The target was Transglutaminase-like domain-containing protein.

Target sequence: MPLDLFSKTPLPESLPEKMQITVDELKKSSGKEDCLKKVYGIMTRKYRGYRVKTYTRFFEVFKKDIGCFWGREGFLHCTNMNFVMRTLLVKSGFFSEEDLNLKWTQIWYVSPHQFLQVNVDGKWIDIDIWANTYGVGFGDHASGFKRS

Starting minibinder sequence: GVTEKDLLDAAFAVMDVIIADIILKYMDENGDEEDKKDFREVYKEVHKNAAKILKRVLKKLLNQ

The predicted pose of the binder on its target:
């Protein structure tokens, strides 16, 4: 089962050591929002969305090994980024699966694109790590359907 | 005339339709109903907008 492509894929029971170190630091966050902003910062510094690599590395969307993802920087597919982010958020202890929704949209009007919604005390916050490469900020998501 | 950007837009549109078709196929076999509903709306828009891009580029090609 490809990770986060069809539905929320079950999170791994144990994490690679280097990833567990990051999770242990996240557990020290002062609250849900602090944790979320730290994870967002980590993910947007570590990973990039590249349009051409979506096609040339398409079959990486079927990779299942979170250790492979965490062990590299740069390009990941949006679904893989969402899986890594859900893992960090839930393992931190601040969020449960009910706080996390996967959503589909378009980028550039034609590309299918997935982003994450995170509930913080009753408010749903849009998180789009992949599209941050193209200027989408915290609390927003890519929008390919809008006309100006 | 037809620009490099026009050709890239058309190529990306074709690739994105293929990707959307693949994702929908896997969702029909494996996804839950909420994710299927969400993606099917996007799927329809992907095909609609790709057709607009391809039609625009084709018209430019035929008018040269």
């Amino acid at each position: 089962m490809p990770l986060d492509l069809f539905s929320k894929t079950p999170l791994p029971e144990s994490l690679p050591e280097k990833m567990q170190i990051t999770v242990d630091e996240l557990k020290k966050s002062s609250g849900k929002e602090d944790c979320l902003k730290k994870v967002y910062g980590i993910m947007t510094r570590k990973y990039r969305g590249y349009r051409v690599k979506t096609y040339t590395r398409f079959f990486e969307v079927f990779k299942k090994d979170i250790g492979c993802f965490w062990g590299r920087e740069g390009f990941l597919h949006c679904t893989n980024m969402n899986f890594v982010m859900r893992t960090l958020l839930v393992k931190s202890g601040f969020f449960s699966e009910e706080d996390l929704n996967l959503k589909w949209t378009q980028i550039w009007y034609v590309s299918p694109h997935q982003f994450l919604q995170v509930n913080v005390d009753g408010k749903w916050i849009d998180i789009d790590i992949w599209a941050n490469t193209y200027g989408v900020g915290f609390g927003d998501h890519a929008s390919g359907f809008k006309r100006s | 005339g037809v620009t490099e950007k026009d050709l890239l837009d058309a190529a990306f549109a074709v690739m994105d339709v293929i990707i959307a078709d693949i994702i929908l196929k896997y969702m029909d076999e494996n996804g839950d109903e909420e994710d299927k509903k969400d993606f099917r709306e996007v799927y329809k828009e992907v095909h609609k907008n790709a057709a607009k891009i391809l039609k625009r580029v084709l018209k430019k090609l035929l008018n040269q």

All structures and effects on binding described here were computed, and none was measured in an experiment.

## Candidate 1

Binder Met27 to Val was paired with Phe39 to Arg. Met27 had rested against target Phe6 and Trp104, and Phe39 against Trp104 and Pro112. The candidate scored far below the starting design, which remained the incumbent. No reliable binding pose emerged. Placing a charge on a nonpolar surface may have been costly, but the two replacements were not separated.

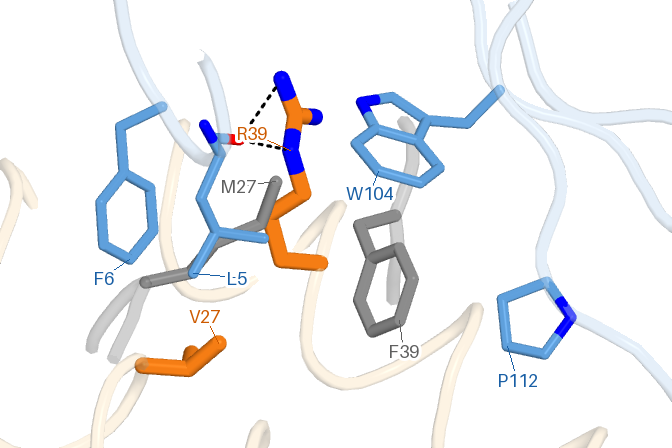
Binder Phe39 to Arg and Met27 to Val near target Phe6, Trp104 and Pro112, with old side chains gray, new ones orange and target residues blue. These views use one predicted model apiece and draw its polar contacts as dashes; the discussion ignores those that don't recur across predictions.

## Candidate 2

Binder Asn49 to Ser shortened a residue that lay against target Tyr109 and hydrogen-bonded to its backbone. This came out behind in the prediction. Serine kept the backbone bond, added one to target Gln106 and touched Val110. However, packing against Tyr109 disappeared, as did that of binder Glu45 against Gln106, and these losses may have outweighed the gains.

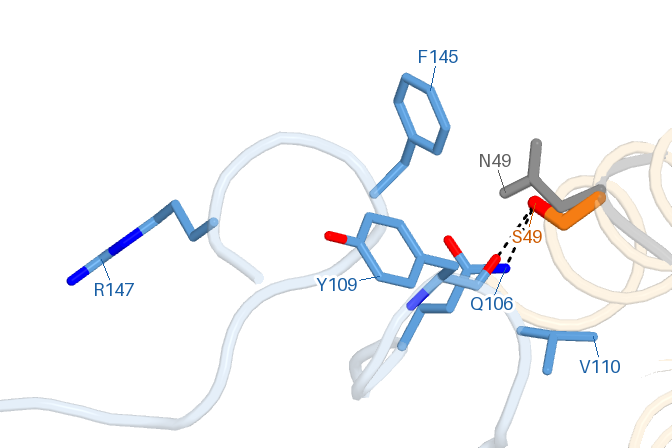
Binder Asn49 to Ser near target Gln106, Tyr109 and Val110.

## Candidate 3

Binder Ile22 to Ser altered a first-helix contact with target Phe58. The result scored far below the incumbent and could not be placed confidently on the target. A small hydroxyl side chain was probably a poor substitute for hydrocarbon against an aromatic ring.

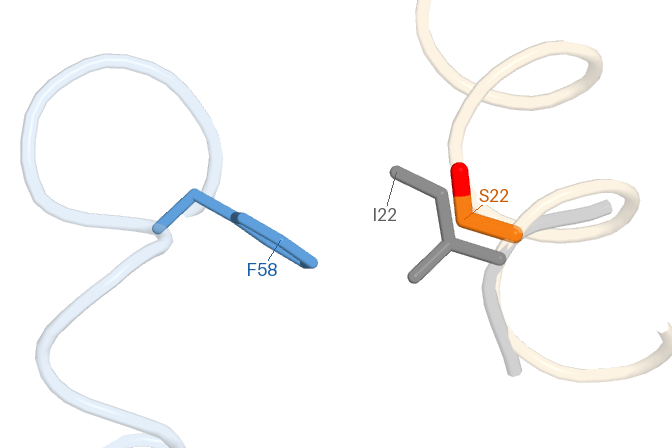
Binder Ile22 to Ser beside target Phe58.

## Candidate 4

Binder Tyr26 to Ala removed a ring that touched target Phe6 and Phe62. The candidate came out ahead in the prediction and became the incumbent. Alanine retained only the Phe6 contact, while binder Ile23, Asp35 and Glu45 lost their packing against target Leu5, Ser7 and Gln106, respectively. These contact changes did not explain the gain.

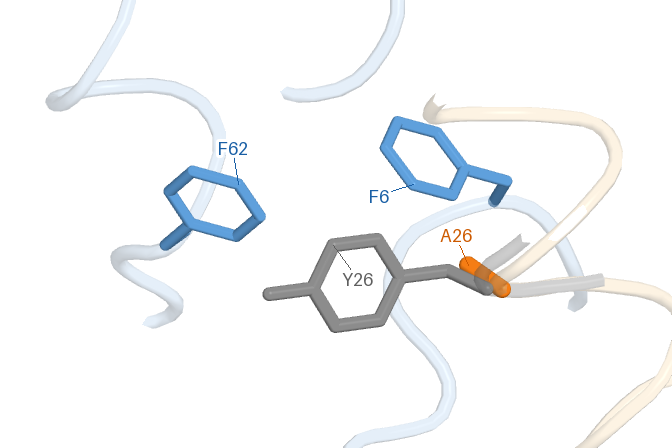
Binder Tyr26 to Ala near target Phe6 and Phe62.

## Candidate 5

The binder received Asp9 to Glu, Asp38 to His and Glu45 to Asn. Asp9 had no steady partner, and Glu45 only grazed target Gln106 and Tyr109. Asp38 formed a salt bridge with target Lys103, touched Trp104 and hydrogen-bonded to its backbone. The combination scored far below the incumbent, with no dependable pose. Losing the negative charge beside Lys103 was one plausible cause.

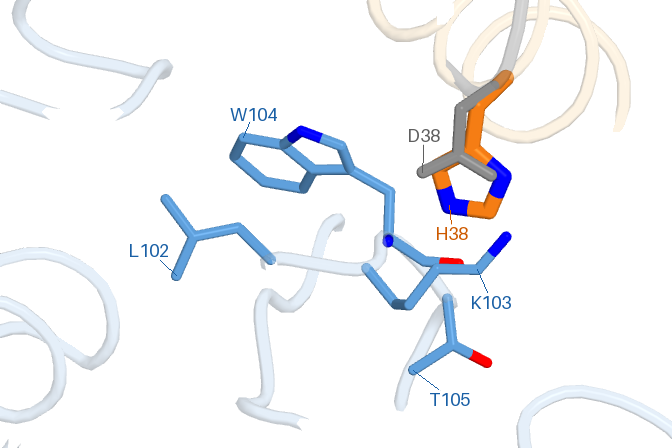
Binder Asp38 to His, overlaid on the earlier design's pose, near target Lys103 and Trp104.

## Candidate 6

Binder Phe39 to Val reduced the side chain lying against target Trp104 and Pro112. In the prediction it came out far behind, and its placement was uncertain. Since valine is also nonpolar, this site appeared to need the reach or flat face of the ring as well.

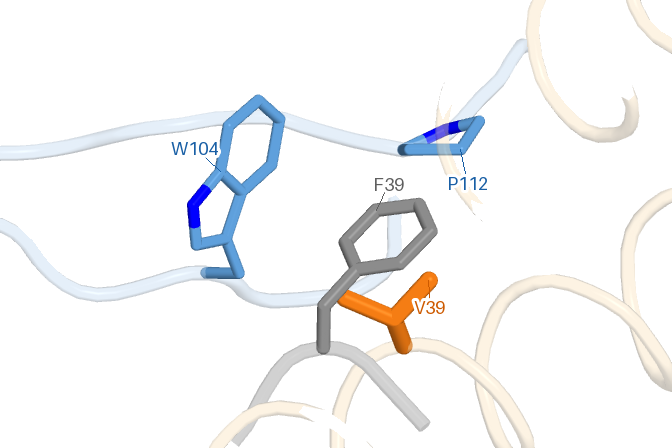
Binder Phe39 to Val beside target Trp104 and Pro112.

## Candidate 7

Binder Asp16 to Asn neutralized a residue that formed a salt bridge with target Arg51, hydrogen-bonded to Tyr55 and Ser111, and also touched Val110 and Pro112. It scored far below the incumbent. Asparagine preserved the hydrogen bonds and packing and lost only the salt bridge, suggesting that the charge itself mattered to predicted binding.

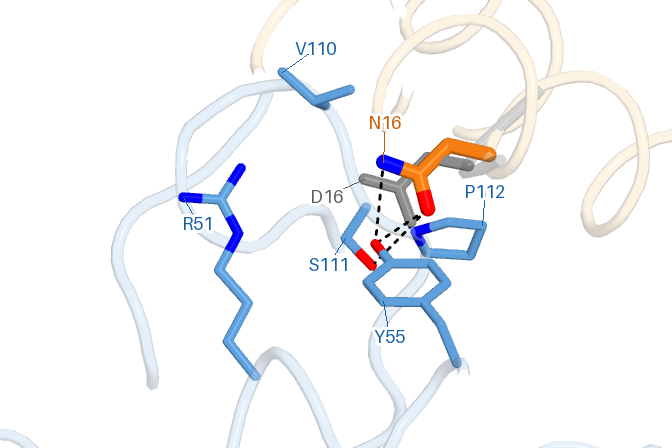
Binder Asp16 to Asn among target Arg51, Tyr55 and Ser111.

## Candidate 8

Binder Asn30 to Tyr, Asn49 to Leu and Ala50 to Tyr were combined. Asn30 had brushed target Pro2, Leu3 and Asp4, Asn49 had bonded to the Tyr109 backbone, and Ala50 had grazed Val110. The candidate came out far behind in the prediction and lacked a trustworthy pose. Leucine's side chain cannot hydrogen-bond, and either tyrosine might have crowded the interface.

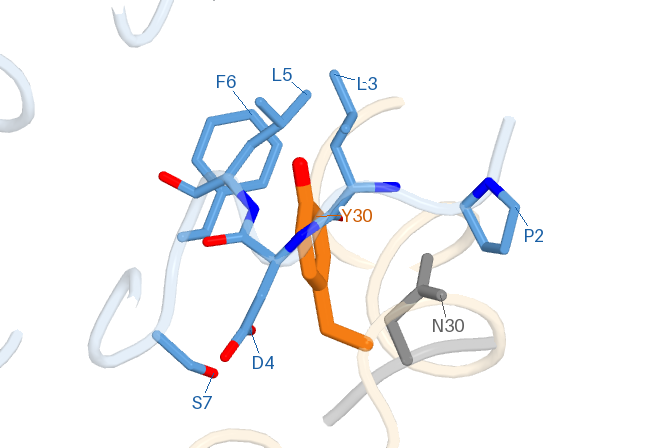
Binder Asn30 to Tyr, overlaid on the earlier design's pose, near target Pro2 through Ser7.

## Candidate 9

Binder Ala50 to Val enlarged a residue that only just reached target Val110. It scored about level with the incumbent and was not kept. Valine packed against Val110, but binder Asp16 lost contact with target Pro112, possibly offsetting any benefit.

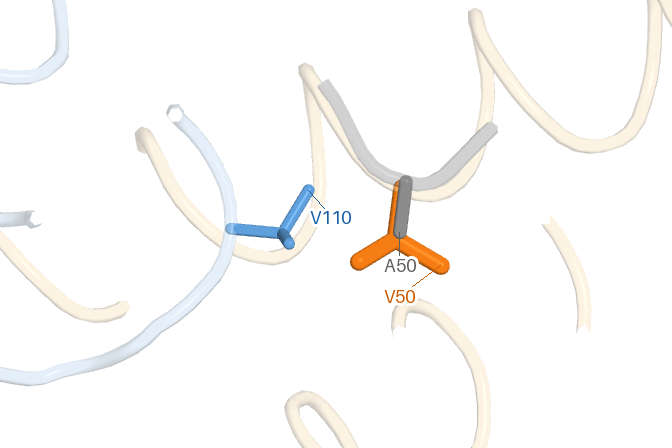
Binder Ala50 to Val beside target Val110.

## Candidate 10

Binder Glu45 to Asn and Ala50 to Gly changed marginal contacts, the former with target Gln106 and Tyr109 and the latter with Val110. The pair scored above the incumbent, and both were carried forward. Asn45 settled against Gln106, while Gly50 still only grazed Val110. Binder Asp35 gained a hydrogen bond to the target Ser7 backbone, and binder Ala26 lost its contact with target Phe6. The shorter amide may have fitted Gln106 better, although neither replacement was tested alone.

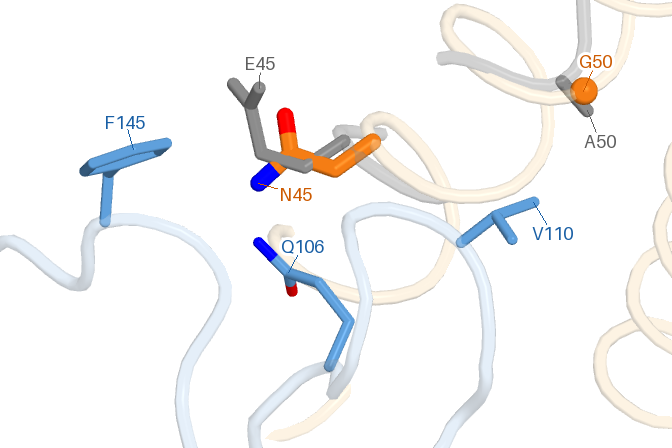
Binder Glu45 to Asn and Ala50 to Gly near target Gln106 and Val110.

## Candidate 11

Binder Asp38 to Glu accompanied Val46 to Tyr. Asp38 had engaged target Lys103 and Trp104, and Val46 had sat against Val110 and Pro112. Together they came out far behind in the prediction, leaving the pose unresolved. Glutamate conserved the charge, so crowding by tyrosine seemed the likelier cause.

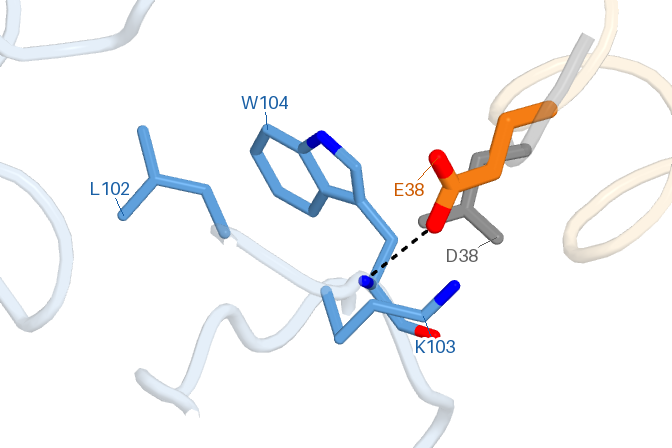
Binder Asp38 to Glu near target Leu102, Lys103 and Trp104.

## Candidate 12

The binder replacements were Phe12 to Trp, Phe39 to Asn and Ile53 to Val. Phe12 had covered target Arg51, Val52 and Tyr55, Phe39 had met Trp104 and Pro112, and Ile53 had brushed Val110. This candidate scored far below the incumbent and gave no reliable complex. Loss of the Phe39 ring was a reasonable suspect, given candidates 1 and 6, though the other replacements could have contributed.

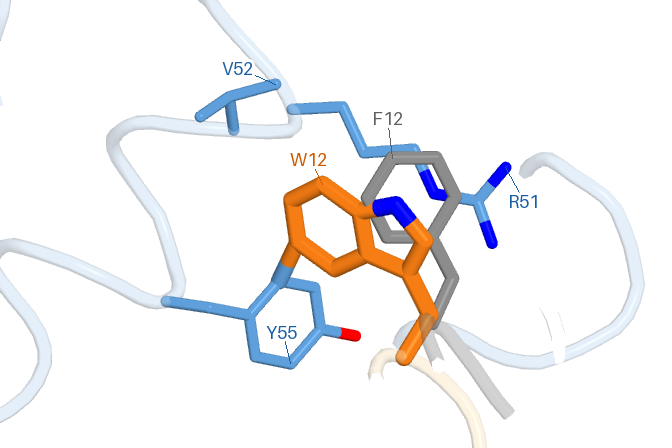
Binder Phe12 to Trp near target Arg51, Val52 and Tyr55.

## Candidate 13

Binder Met15 to Trp, Asp16 to Leu and Asn30 to Trp came together. Met15 had touched target Tyr55, Asp16 had bonded to Arg51, Tyr55 and Ser111, and Asn30 had rested on Leu3. The set came out far behind in the prediction, with no credible placement. Leucine could supply none of the aspartate's polar bonds, which probably hurt whatever the tryptophans did.

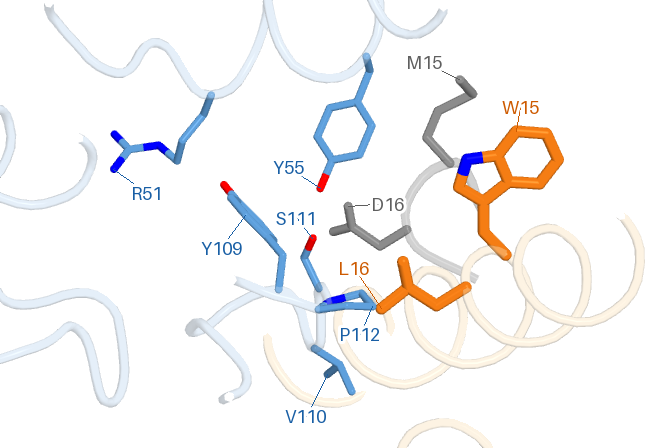
Binder Asp16 to Leu and Met15 to Trp near target Arg51, Tyr55 and Ser111.

## Candidate 14

This candidate carried binder Ala26 to Glu, Asp35 to Thr and Asp38 to Glu. Ala26 had skimmed target Leu5 and Phe62, Asp35 had hydrogen-bonded to Ser7 and Trp104, and Asp38 had held Lys103 and Trp104. It scored above the incumbent and replaced it.

Glu26 and Thr35 both packed against target Phe6, while Glu38 preserved the salt bridge and backbone hydrogen bond. Binder Asp32 gained a backbone-to-backbone hydrogen bond with target Phe6, and binder Asn45 a hydrogen bond to target Gln106. Binder Ile23 and Met27 left target Trp104, with Ile23 now meeting target Phe58. Closer engagement of Phe6 may have helped, but no single replacement could be credited. The tolerance of Glu38 also pointed to Tyr46 as the problem in candidate 11.

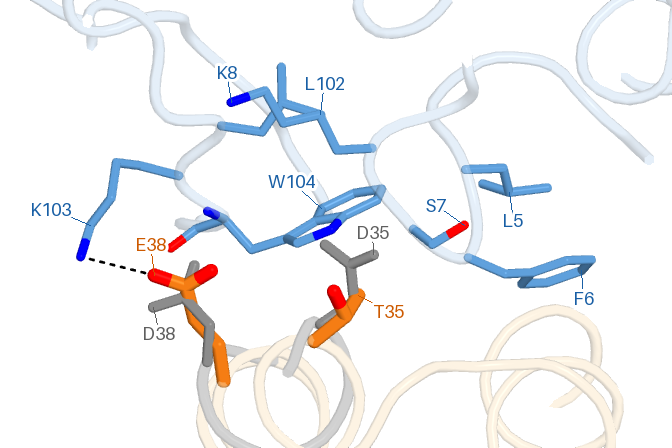
Binder Asp38 to Glu and Asp35 to Thr near target Phe6, Ser7, Lys103 and Trp104.

## Candidate 15

Binder Asp9 to Glu lengthened a side chain with no persistent target contact. The prediction was essentially unchanged, and the incumbent stayed. Glutamate found no steady partner either. Together with candidate 10, this made His38 the likeliest liability in candidate 5.

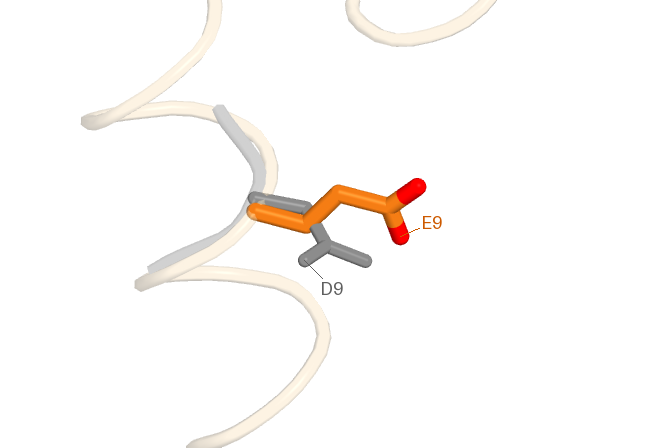
Binder Asp9 to Glu, with no target residue near enough to draw.

## Candidate 16

Binder Met15 to Phe, Ile23 to Met and Glu38 to Met were made together. Met15 had contacted target Tyr55, Ile23 had met Phe58, and Glu38 had bonded to Lys103 and Trp104. The candidate scored far below the incumbent, and its binding mode was undetermined. Removing the acid at position 38 may again have mattered, although its effect was not isolated.

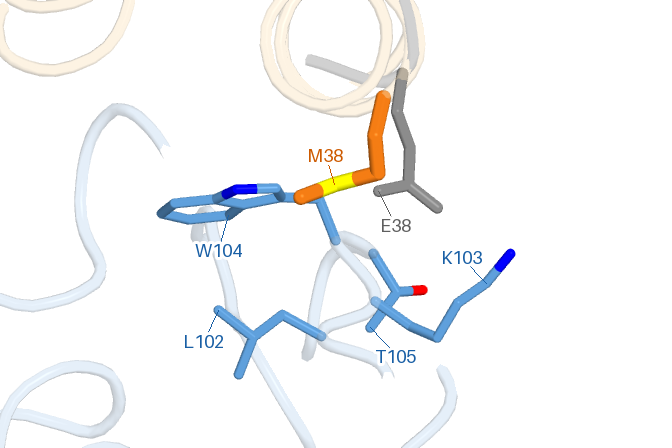
Binder Glu38 to Met, overlaid on the earlier design's pose, near target Lys103 and Trp104.

## Candidate 17

Binder Phe12 to Glu put an acid in place of the ring covering target Arg51, Val52 and Tyr55. It came out far behind in the prediction. Glu12 still touched Arg51 and Tyr55 and formed a salt bridge with the arginine, but no longer reached Val52. Binder Asp16 lost its own bridge to Arg51, and binder Ile23 left target Phe58. The new acid apparently competed with Asp16 while providing less nonpolar cover.

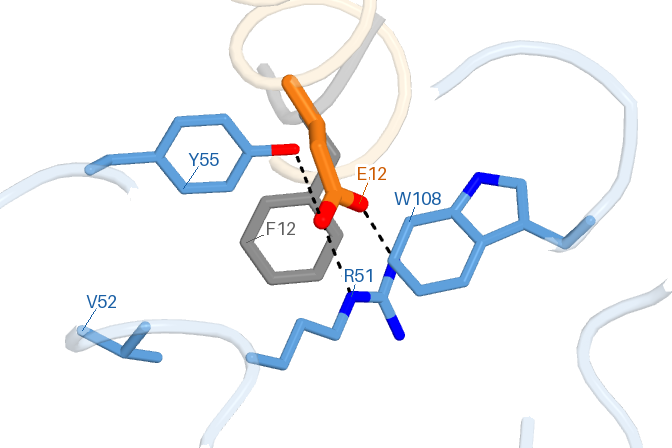
Binder Phe12 to Glu near target Arg51, Val52 and Tyr55.

## Candidate 18

Binder Met27 to Val was joined by Gly31 to Met and Asp32 to Ile in the loop between the helices. Met27 had packed against target Phe6, Gly31 had grazed it, and Asp32 had bonded to its backbone while touching Ser7. The result scored far below the incumbent, without a convincing pose. The loop replacements may have distorted the turn, but Val27, shared with candidate 1, was also suspect.

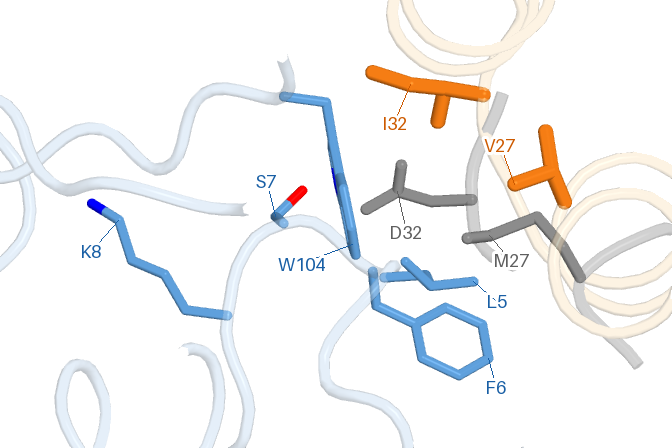
Binder Met27 to Val and Asp32 to Ile near target Phe6 and Ser7.

## Candidate 19

Binder Glu38 to Phe, Asn49 to Ala and Gly50 to Val altered the second helix. Glu38 had bonded to target Lys103 and Trp104, Asn49 had bonded to Tyr109, and Gly50 had brushed Val110. The candidate came out far behind in the prediction.

The pose shifted, and Phe38 lay against target Trp104, Thr105, Gln106 and Pro112. Ala49 scarcely reached Val110, and Val50 had no steady contact. Binder Phe39 and Val42 gained packing, but binder Asp16 lost its salt bridge to target Arg51, and binder Ile23 left target Phe58. The added packing apparently could not replace the lost polar bonds.

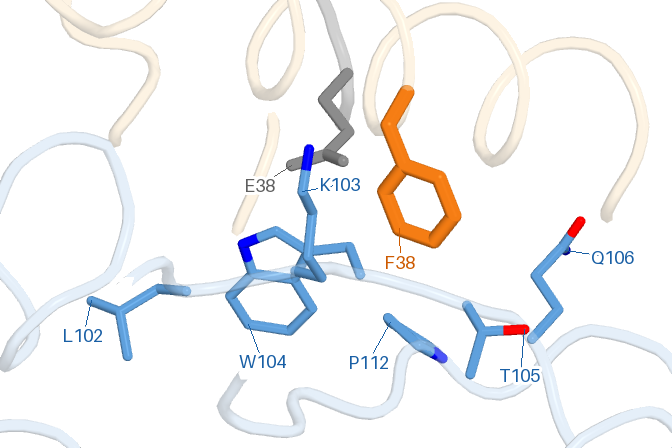
Binder Glu38 to Phe near target Lys103, Trp104, Gln106 and Pro112.

## The resulting design and the target's preferences

Candidate 14 was the best design overall and scored far above the start. Its net replacements were Tyr26 to Glu, Asp35 to Thr, Asp38 to Glu, Glu45 to Asn and Ala50 to Gly, and its interface was predicted with confidence.

Final sequence: GVTEKDLLDAAFAVMDVIIADIILKEMDENGDEETKKEFREVYKNVHKNGAKILKRVLKKLLNQ

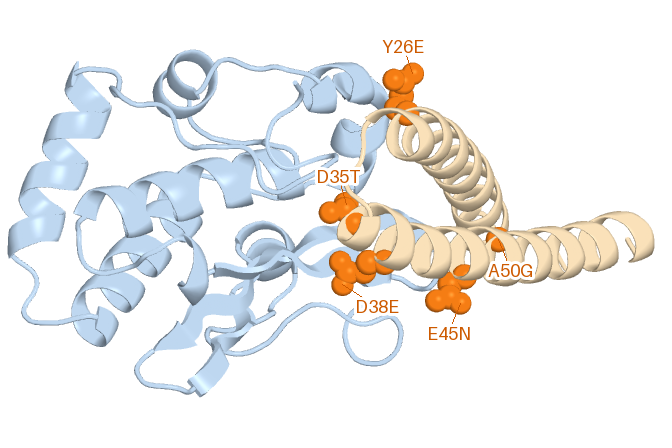
The final complex, with the target pale blue, the binder pale orange and side chains that differ from the start as orange spheres.

The predictions favored two acidic anchors on the binder: Asp16 facing target Arg51, and Asp or Glu at position 38 facing target Lys103 and the Trp104 backbone. Only the first was tested in isolation. They also favored substantial nonpolar side chains, with binder Phe12 over target Val52 and Tyr55, binder Ile22 on target Phe58, and binder Phe39 on target Trp104 and Pro112. Binder Met15, Ile19, Ile23, Val42 and Val46 completed this surface, although their individual contributions were not established.

At the edges, the favored design placed binder Asn45 and Asn49 within hydrogen-bonding reach of target Gln106 and the Tyr109 backbone, and fitted the loop and adjoining helix ends around target Phe6. The predictions argued against neutralizing either anchor, shrinking Ile22 or Phe39, shortening Asn49, or placing a competing acid at position 12. Less directly, they also disfavored a bulky ring at position 46 and large nonpolar residues in the loop.